# Shaping a minibinder for the glycosyltransferase EpsJ

The target is the putative glycosyltransferase EpsJ from Campylobacter ureolyticus: MIYLISVIVPVYNVEKYLKKCVQSIINQTYKNLEIILVDDGSSDNSGKICDEFAQKDNRIKVIHKTNGGLSDARNAGLDAMSGKWVSFVDSDDFVSPYYIENLLNLSLKTNSDISITSFKYVFENNEDGISAKIDENDSVLTHEKDEFLSQIFYSKLYDIGATRKLFKKELFNGLRFPKGEISEDLAIIPYVFKNANKVVFCDKKDYFYLLRSDSISRTNVFSQKNLFMFKALNDLKSNFINYKKTLRAINFYENLVNLAAAVRFGDDYKPYKKPLKFKDFIETLFNKNVKFTHKIYFLLYFCFGYKICARIWKFHKKSRK

The starting binder has 63 residues and two helices: GPDWPDPFAFEFIKAFFLYLIYLYFMRLIRRAGGAEARRLRRRLDRTLAYYSRQFDELRAELP

In silico complex, binder last:
Amino acid sequence: MIYLISVIVPVYNVEKYLKKCVQSIINQTYKNLEIILVDDGSSDNSGKICDEFAQKDNRIKVIHKTNGGLSDARNAGLDAMSGKWVSFVDSDDFVSPYYIENLLNLSLKTNSDISITSFKYVFENNEDGISAKIDENDSVLTHEKDEFLSQIFYSKLYDIGATRKLFKKELFNGLRFPKGEISEDLAIIPYVFKNANKVVFCDKKDYFYLLRSDSISRTNVFSQKNLFMFKALNDLKSNFINYKKTLRAINFYENLVNLAAAVRFGDDYKPYKKPLKFKDFIETLFNKNVKFTHKIYFLLYFCFGYKICARIWKFHKKSRK
Amino acid sequence: GPDWPDPFAFEFIKAFFLYLIYLYFMRLIRRAGGAEARRLRRRLDRTLAYYSRQFDELRAELP
């Protein structure tokens, strides 16, 4: 049976990148697509580009709306979709020709509710995404409830993000992205995964994050509005109380967020800072699910403390100007 | 792209490595004088740019 698959593309002021993104979706080997371009009140030529594509390909639907942010644009796409499956593609990224076919075949072959492939950073706007159809030589991993719920917080194989995934539509029943620039995925994606019974992953690099010179140098702002993130984490602990591996992963993720905030904001962050306990530090070092780079970061923080780490970060920000 | 704070952890490791290089060269520059100090400063700038680029390329290859 050929399923209709909805691809939701939030669009906001991306005229330089949008054509490559949309063309990569048009060129998918899997043809039964509904392509929903959500123009979130762009002030550049992005909205016009969306309309031009819709005139060339009848699978493309365009929604023009007033600016409401990434969550609002994704929600508009979710509300408009007719597909049995959904994938999200960010408008400044692009995908291999096999992106959808690989994800759907993974899901169907393993009877999984969510399929996930890998990604690669690309540095130039004209780089081609080269990938291949998944074959018998590719390693395919399936995960059950507590395992896949924990993995999205450790981010070793796959992360909490909405992209590079194919979801059954019904996983979003009763769930929408909340407004907010920080932690939008954190507030919804774990609950989408909680509705799933099986997840499949293959390390095929089908999704290409375009690294722009300004995105590498762009400073993430961590403010008192990050209280939303910590509230979302507390809600997760409450709602995942029966998933022991996942609770360990959420604790790790909370520590990582606290350490990053402490380094970036120093004493301005102290009202919300939770100290890194020695027990949690040791747990992190010996936990095989934790990425090596995260272990190194925890080690540097524990050895030098937040004052030295914050000084190093301030120097780094200044030198990037 | 990937969710914060995962990108932050890698960028901080990069920041830490570059800072150690900076401290090493500044110790040498303070001991040197005149033309040698200027030569060391130019070498520092080139070395920082080189390793910054290496970290950025490595990040693009890592999951």
């Amino acid at each position: 049976m050929i399923y209709l698959i909805s691809v939701i593309v939030p669009v906001y002021n991306v005229e330089k990148y949008l054509k490559k993104c949309v063309q990569s979706i048009i060129n998918q080997t899997y043809k039964n697509l509904e392509i929903i371009l959500v123009d979130d009140g762009s002030s550049d030529n992005s909205g016009k580009i969306c309309d031009e594509f819709a005139q060339k390909d009848n699978r493309i639907k365009v929604i023009h709306k007033t600016n409401g942010g990434l969550s609002d644009a994704r929600n508009a796409g979710l509300d408009a979709m007719s597909g049995k499956w959904v994938s999200f593609v960010d408008s400044d990224d692009f995908v291999s020709p096999y992106y959808i076919e690989n994800l759907l075949n993974l899901s169907l072959k393993t009877n999984s509710d969510i399929s996930i492939t890998s990604f690669k950073y690309v540095f130039e706007n004209n780089e081609d995404g080269i990938s291949a159809k998944i074959d018998e030589n590719d390693s395919v991993l399936t995960h059950e409830k507590d395992e896949f719920l924990s993995q999205i917080f450790y981010s070793k194989l796959y992360d909490i993000g909405a992209t590079r995934k194919l979801f059954k539509k019904e996983l979003f029943n009763g769930l929408r992205f909340p407004k907010g620039e920080i932690s939008e995925d954190l507030a919804i994606i774990p609950y989408v995964f909680k509705n799933a019974n099986k997840v499949v992953f293959c390390d095929k690099k089908d999704y290409f994050y375009l690294l722009r010179s300004d995105s590498i140098s762009r400073t993430n702002v961590f403010s008192q509005k990050n209280l939303f993130m910590f509230k979302a984490l507390n809600d997760l602990k409450s709602n995942f109380i029966n998933y022991k591996k996942t609770l360990r992963a959420i604790n790790f993720y909370e520590n990582l967020v606290n350490l990053a905030a402490a380094v970036r904001f120093g004493d301005d962050y102290k009202p919300y800072k939770k100290p890194l306990k020695f027990k949690d530090f040791i747990e992190t070092l010996f936990n095989k699910n934790v990425k090596f780079t995260h272990k190194i970061y925890f080690l540097l923080y524990f050895c030098f403390g937040y004052k030295i780490c914050a000084r190093i970060w301030k120097f780094h920000k200044k030198s990037r100007k | 792209g990937p969710d914060w704070p995962d990108p932050f952890a890698f960028e901080f490791i990069k920041a830490f490595f570059l800072y150690l290089i900076y401290l090493y060269f500044m110790r040498l520059i303070r001991r040197a004088g005149g033309a040698e100090a200027r030569r060391l400063r130019r070498r520092l700038d080139r070395t920082l740019a080189y390793y910054s680029r290496q970290f950025d390329e490595l990040r693009a290859e890592l999951p």

The binder's first helix lies along a largely hydrophobic surface of the target that includes Ala260, Val263, Tyr297, Leu300, Ile312 and Trp313. The end of its second helix meets the target's Tyr121 and Phe123. Below, residues numbered up to 63 are the binder's, and all higher numbers are the target's.

Every structure and binding outcome here is computed, not measured. Each variant is built on, and compared with, the best design so far, called the template.

## 1. Position 8

In the first helix, Phe8 nestles among the target's Ala260, Val263, Arg264, Tyr297 and Trp313. Would tyrosine in place of Phe8 be an upgrade?

Result: No, a predicted downgrade. The variant has no reliable pose, so its contacts are unknown. Perhaps this mostly nonpolar pocket has no room or partner for the added hydroxyl.

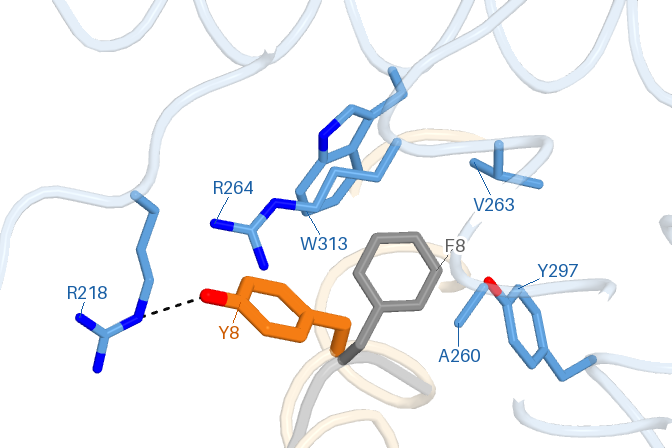
Tyrosine in place of Phe8 near Val263, Tyr297 and Trp313, with the old side chain gray, the new one orange and target residues blue. The close-ups each come from a single predicted structure, whose polar contacts are dashed; the description keeps to bonds found in a majority of the models.

## 2. Position 15

Two turns along, Ala15 rests against the target's Trp313 and His316. Would ordering isoleucine in place of Ala15 give you a better binder?

Result: No, a far worse one is predicted, with no trustworthy placement on the target. A bulky, branched side chain may not fit where a methyl group sits close to two rings.

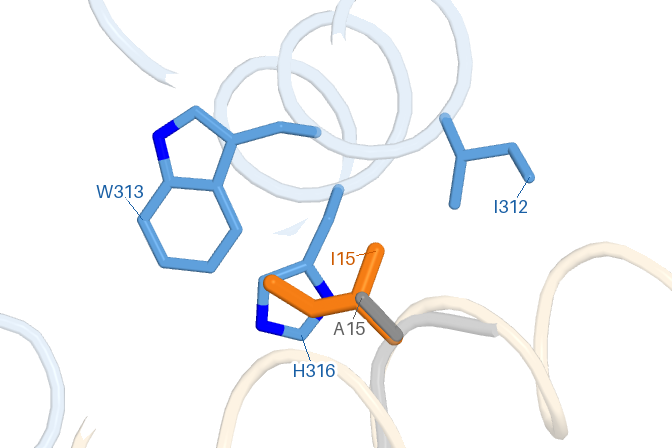
Isoleucine in place of Ala15, laid onto the template's pose beside Ile312, Trp313 and His316.

## 3. Position 60

Late in the second helix, Ala60 touches the target's Tyr121 and Phe123. What do you predict isoleucine in place of Ala60 does to target engagement?

Result: Probably much stronger engagement, and this variant becomes the template. Ile60 keeps both aromatic neighbors and reaches Lys120, while Arg59 picks up the target's Leu211. The larger side chain likely covers surface that alanine leaves exposed.

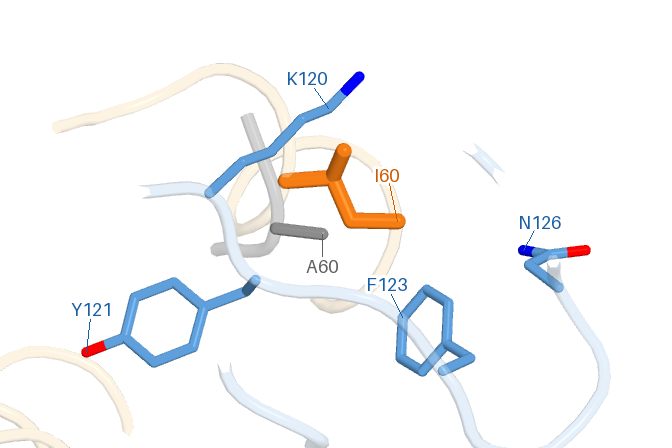
Isoleucine in place of Ala60, with Lys120, Tyr121 and Phe123.

## 4. Position 7

Early in the first helix, Pro7 leans on the target's Ile216. Suppose you put valine in place of Pro7: is that an upgrade?

Result: Yes, a predicted upgrade, and the edit is carried forward. Val7 only grazes Tyr121 and Ile216. Elsewhere, Asp3 gains packing on Tyr253, Asp6 on His294 and Ala15 on Trp313, while Pro2 loses Phe119, Pro5 loses Tyr253 and Arg59 loses Leu211. Removing proline's rigid ring may let the helix settle differently.

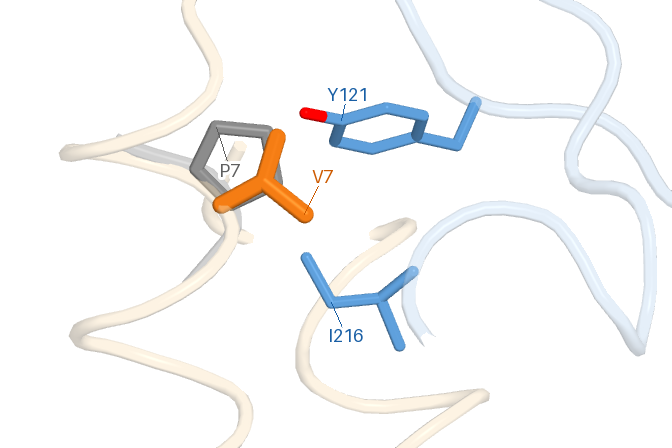
Valine in place of Pro7, with Tyr121 and Ile216.

## 5. Positions 5, 8 and 11

Pro5 touches the target's Leu256 and Val257, and Phe8 fills its pocket. Glu11 contacts Trp313, hydrogen-bonds to His316 and forms a salt bridge with Arg320. Would arginine in place of Pro5, leucine in place of Phe8 and glutamine in place of Glu11 make a better binder?

Result: No, a far worse one is predicted, and its pose is uncertain. The edits put charge by a hydrophobic patch, remove an aromatic ring and neutralize a salt-bridge partner. Any of these could be responsible.

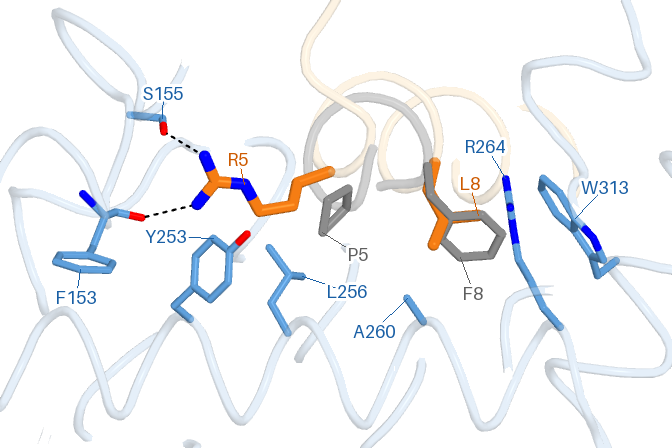
Leucine in place of Phe8 and arginine in place of Pro5, with Tyr253, Leu256, Ala260 and Trp313.

## 6. Positions 2, 3 and 13

In the opening loop, Pro2 contacts the target's Tyr121 and Tyr209, and Asp3 hydrogen-bonds to and lies against Tyr253. In the first helix, Ile13 meets Thr293 and Ile296. What follows from threonine in place of Pro2, glutamate in place of Asp3 and valine in place of Ile13?

Result: Probably weaker engagement. Thr2 finds no lasting contact, Glu3 merely brushes Tyr253, and Val13 keeps only Ile296. All three positions lose something, so the blame cannot be assigned to one.

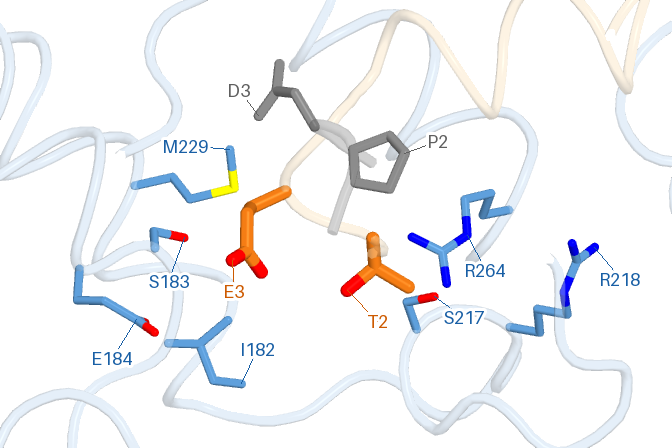
Glutamate in place of Asp3 and threonine in place of Pro2, with the old binder laid onto the new pose near Ser183, Glu184 and Arg218.

## 7. Position 8

Phe8 still occupies the pocket between the target's Val263, Tyr297 and Trp313. Suppose you swap in serine in place of Phe8: is that an upgrade?

Result: No, a predicted downgrade. Ser8 hardly reaches the pocket walls and loses Val263 altogether. Since tyrosine also fares worse, the pocket seems to prefer a side chain that is both large and fully nonpolar.

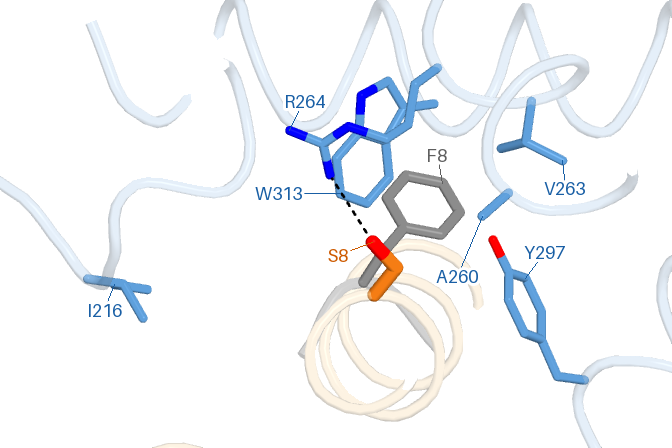
Serine in place of Phe8, with Ala260, Val263, Tyr297 and Trp313.

## 8. Position 59

In the second helix, Arg59 lies against the target's Tyr121 and hydrogen-bonds to it. Would ordering phenylalanine in place of Arg59 give you a better binder?

Result: No, a worse one is predicted. Phe59 contacts Tyr121 and Leu211 but cannot make the hydrogen bond, and Asp3, Asp6 and Ala15 each lose some packing. The new hydrophobic contact apparently does not repay those losses.

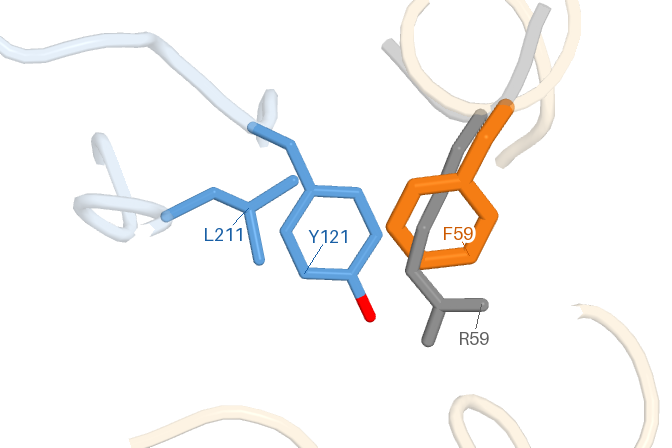
Phenylalanine in place of Arg59, with Tyr121 and Leu211.

## 9. Positions 2, 15 and 53

Pro2 touches the target's Tyr121 and Tyr209, Ala15 touches Trp313 and His316, and Arg53 in the second helix has no regular partner. What do you predict for tyrosine in place of Pro2, tyrosine in place of Ala15 and valine in place of Arg53?

Result: Probably much weaker engagement. Tyr2 moves to Ile160, Tyr15 keeps alanine's neighbors, and Val53 stays clear of the target. Asp3 loses Tyr253, and Glu11 loses its hydrogen bond to His316. A displaced loop or crowding at position 15 could contribute, but neither is isolated here.

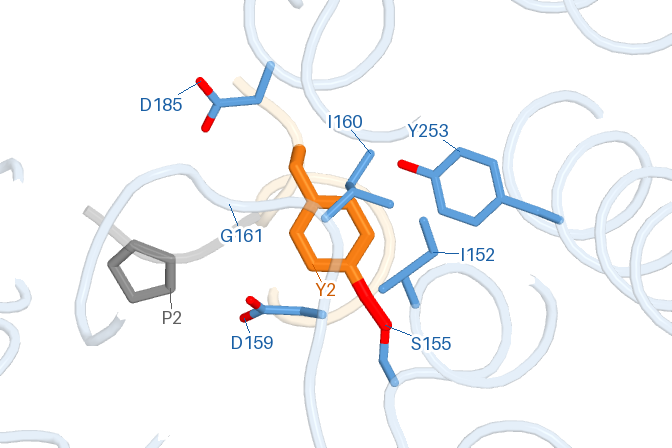
Tyrosine in place of Pro2, with the old binder laid onto the new pose near Ile160, Asp185 and Tyr253.

## 10. Position 9

Ala9, in the first helix, sits against the target's Tyr297. Would lysine in place of Ala9 be an upgrade?

Result: No, a large predicted downgrade. Lys9 adds contact with His294 and a hydrogen bond to Thr293, but brings its positive charge near the target's Lys291. Trp4, Asp6 and Ala15 each lose packing. Repulsion and crowding plausibly outweigh the added contacts.

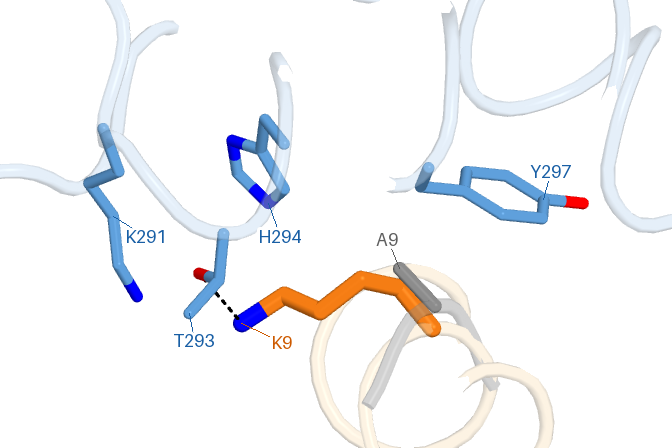
Lysine in place of Ala9, with Lys291, Thr293, His294 and Tyr297.

## 11. Position 19

Farther along that helix, Tyr19 covers the target's Ile312 and Phe315. Would ordering methionine in place of Tyr19 give you a better binder?

Result: No, an equivalent one is predicted, so the template stays. Met19 touches the same residues, suggesting that this patch needs hydrophobic cover more than it needs a ring.

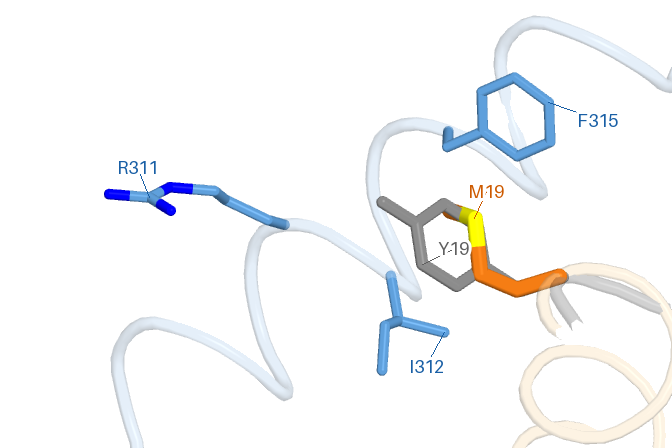
Methionine in place of Tyr19, with Arg311, Ile312 and Phe315.

## 12. Positions 1, 48 and 60

Gly1 hydrogen-bonds through its backbone to the target's Asp90. In the second helix, Leu48 has no consistent contact, while Ile60 meets Lys120, Tyr121 and Phe123. What follows from serine in place of Gly1, glutamine in place of Leu48 and arginine in place of Ile60?

Result: Probably no real change in engagement, and the edits are dropped. Ser1 keeps the backbone bond, and Gln48 remains unpaired. Arg60 retains both aromatic neighbors, hydrogen-bonds to Tyr121's backbone and forms a salt bridge with Glu127, but sits near positive Lys120. These effects may cancel.

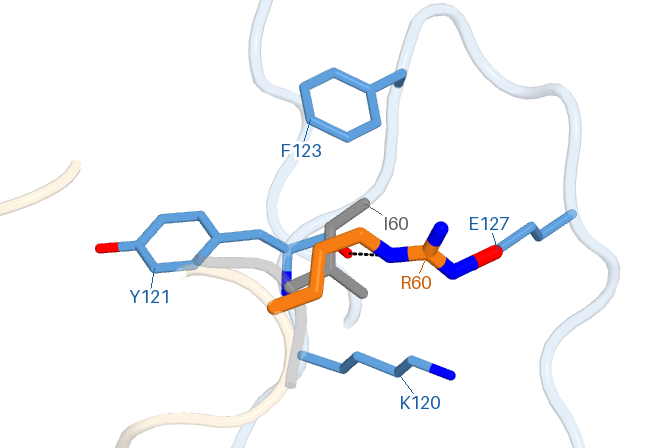
Arginine in place of Ile60, with Lys120, Tyr121, Phe123 and Glu127.

## 13. Positions 5, 43 and 48

Pro5 rests on the target's Leu256 and Val257, while Arg43 and Leu48 in the second helix lack steady contacts. Suppose you try alanine in place of Pro5, glutamate in place of Arg43 and arginine in place of Leu48: is that an upgrade?

Result: Yes, a predicted upgrade, and all three edits enter the template. Ala5 keeps proline's partners, Glu43 stays off the target, and Arg48 hydrogen-bonds to Ser319. Glu11 loses its bond to His316, and Ile60 loses Tyr121. The new hydrogen bond or a less constrained helix may help, but the credit cannot be divided.

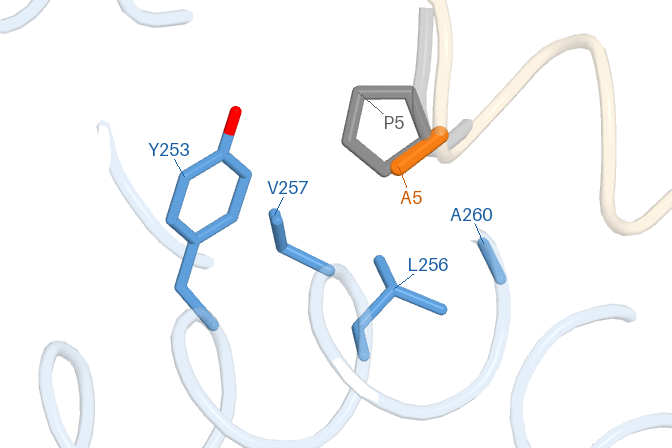
Alanine in place of Pro5, with Tyr253, Leu256, Val257 and Ala260.

## 14. Position 60

Ile60 now touches the target's Lys120 and Phe123. Would arginine in place of Ile60, on its own, give you a better binder?

Result: No, an equivalent one is predicted, and isoleucine stays. Arg60 again engages Tyr121, Phe123 and Glu127, and Asp56 gains contact with Phe123. Its long side chain probably supplies similar cover, with the polar gains offset by repulsion from Lys120.

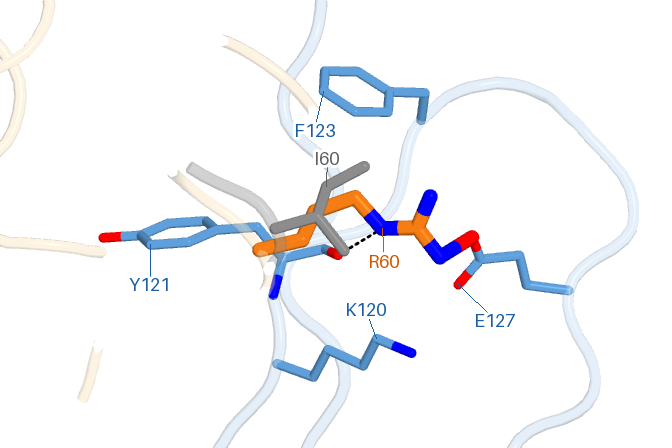
Arginine in place of Ile60, with Lys120, Tyr121, Phe123 and Glu127.

## What this target wants

The best design is variant 13, which carries Ala5, Val7, Glu43, Arg48 and Ile60. It has a confidently modelled interface and is predicted to bind far better than the starting design.

Its sequence is: GPDWADVFAFEFIKAFFLYLIYLYFMRLIRRAGGAEARRLRRELDRTRAYYSRQFDELRIELP

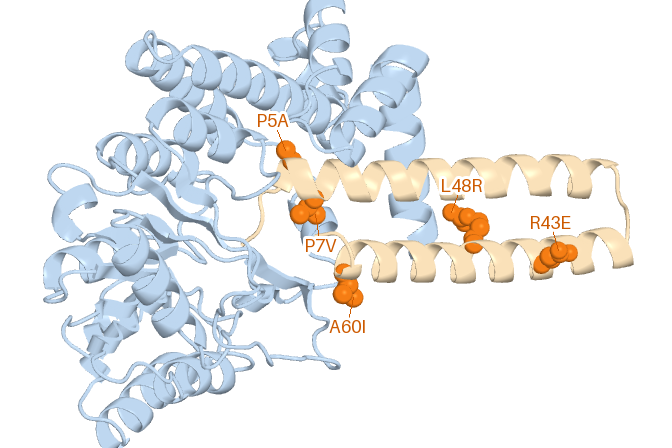
The final complex, with the target pale blue, the binder pale orange and side chains that differ from the start as orange spheres.

The predictions favor a hydrophobic face on the binder's first helix, with phenylalanine at position 8, alanine at 9 and 15, and tyrosine or methionine at 19. Trp4, Phe12 and Phe16 also pack extensively, and Asp6 pairs with the target's Lys291, though none of these was edited.

At the edges, they favor keeping Pro2 and Asp3, which were edited only in combinations, and valine over proline at position 7. The second helix does well with arginine at 59 and a side chain larger than alanine at 60, either isoleucine or arginine. Ala5, Glu43 and Arg48 are supported only as a set.

The predictions argue against a hydroxyl-bearing side chain at position 8, bulk at 15, phenylalanine at 59, and lysine at 9, close to the target's Lys291.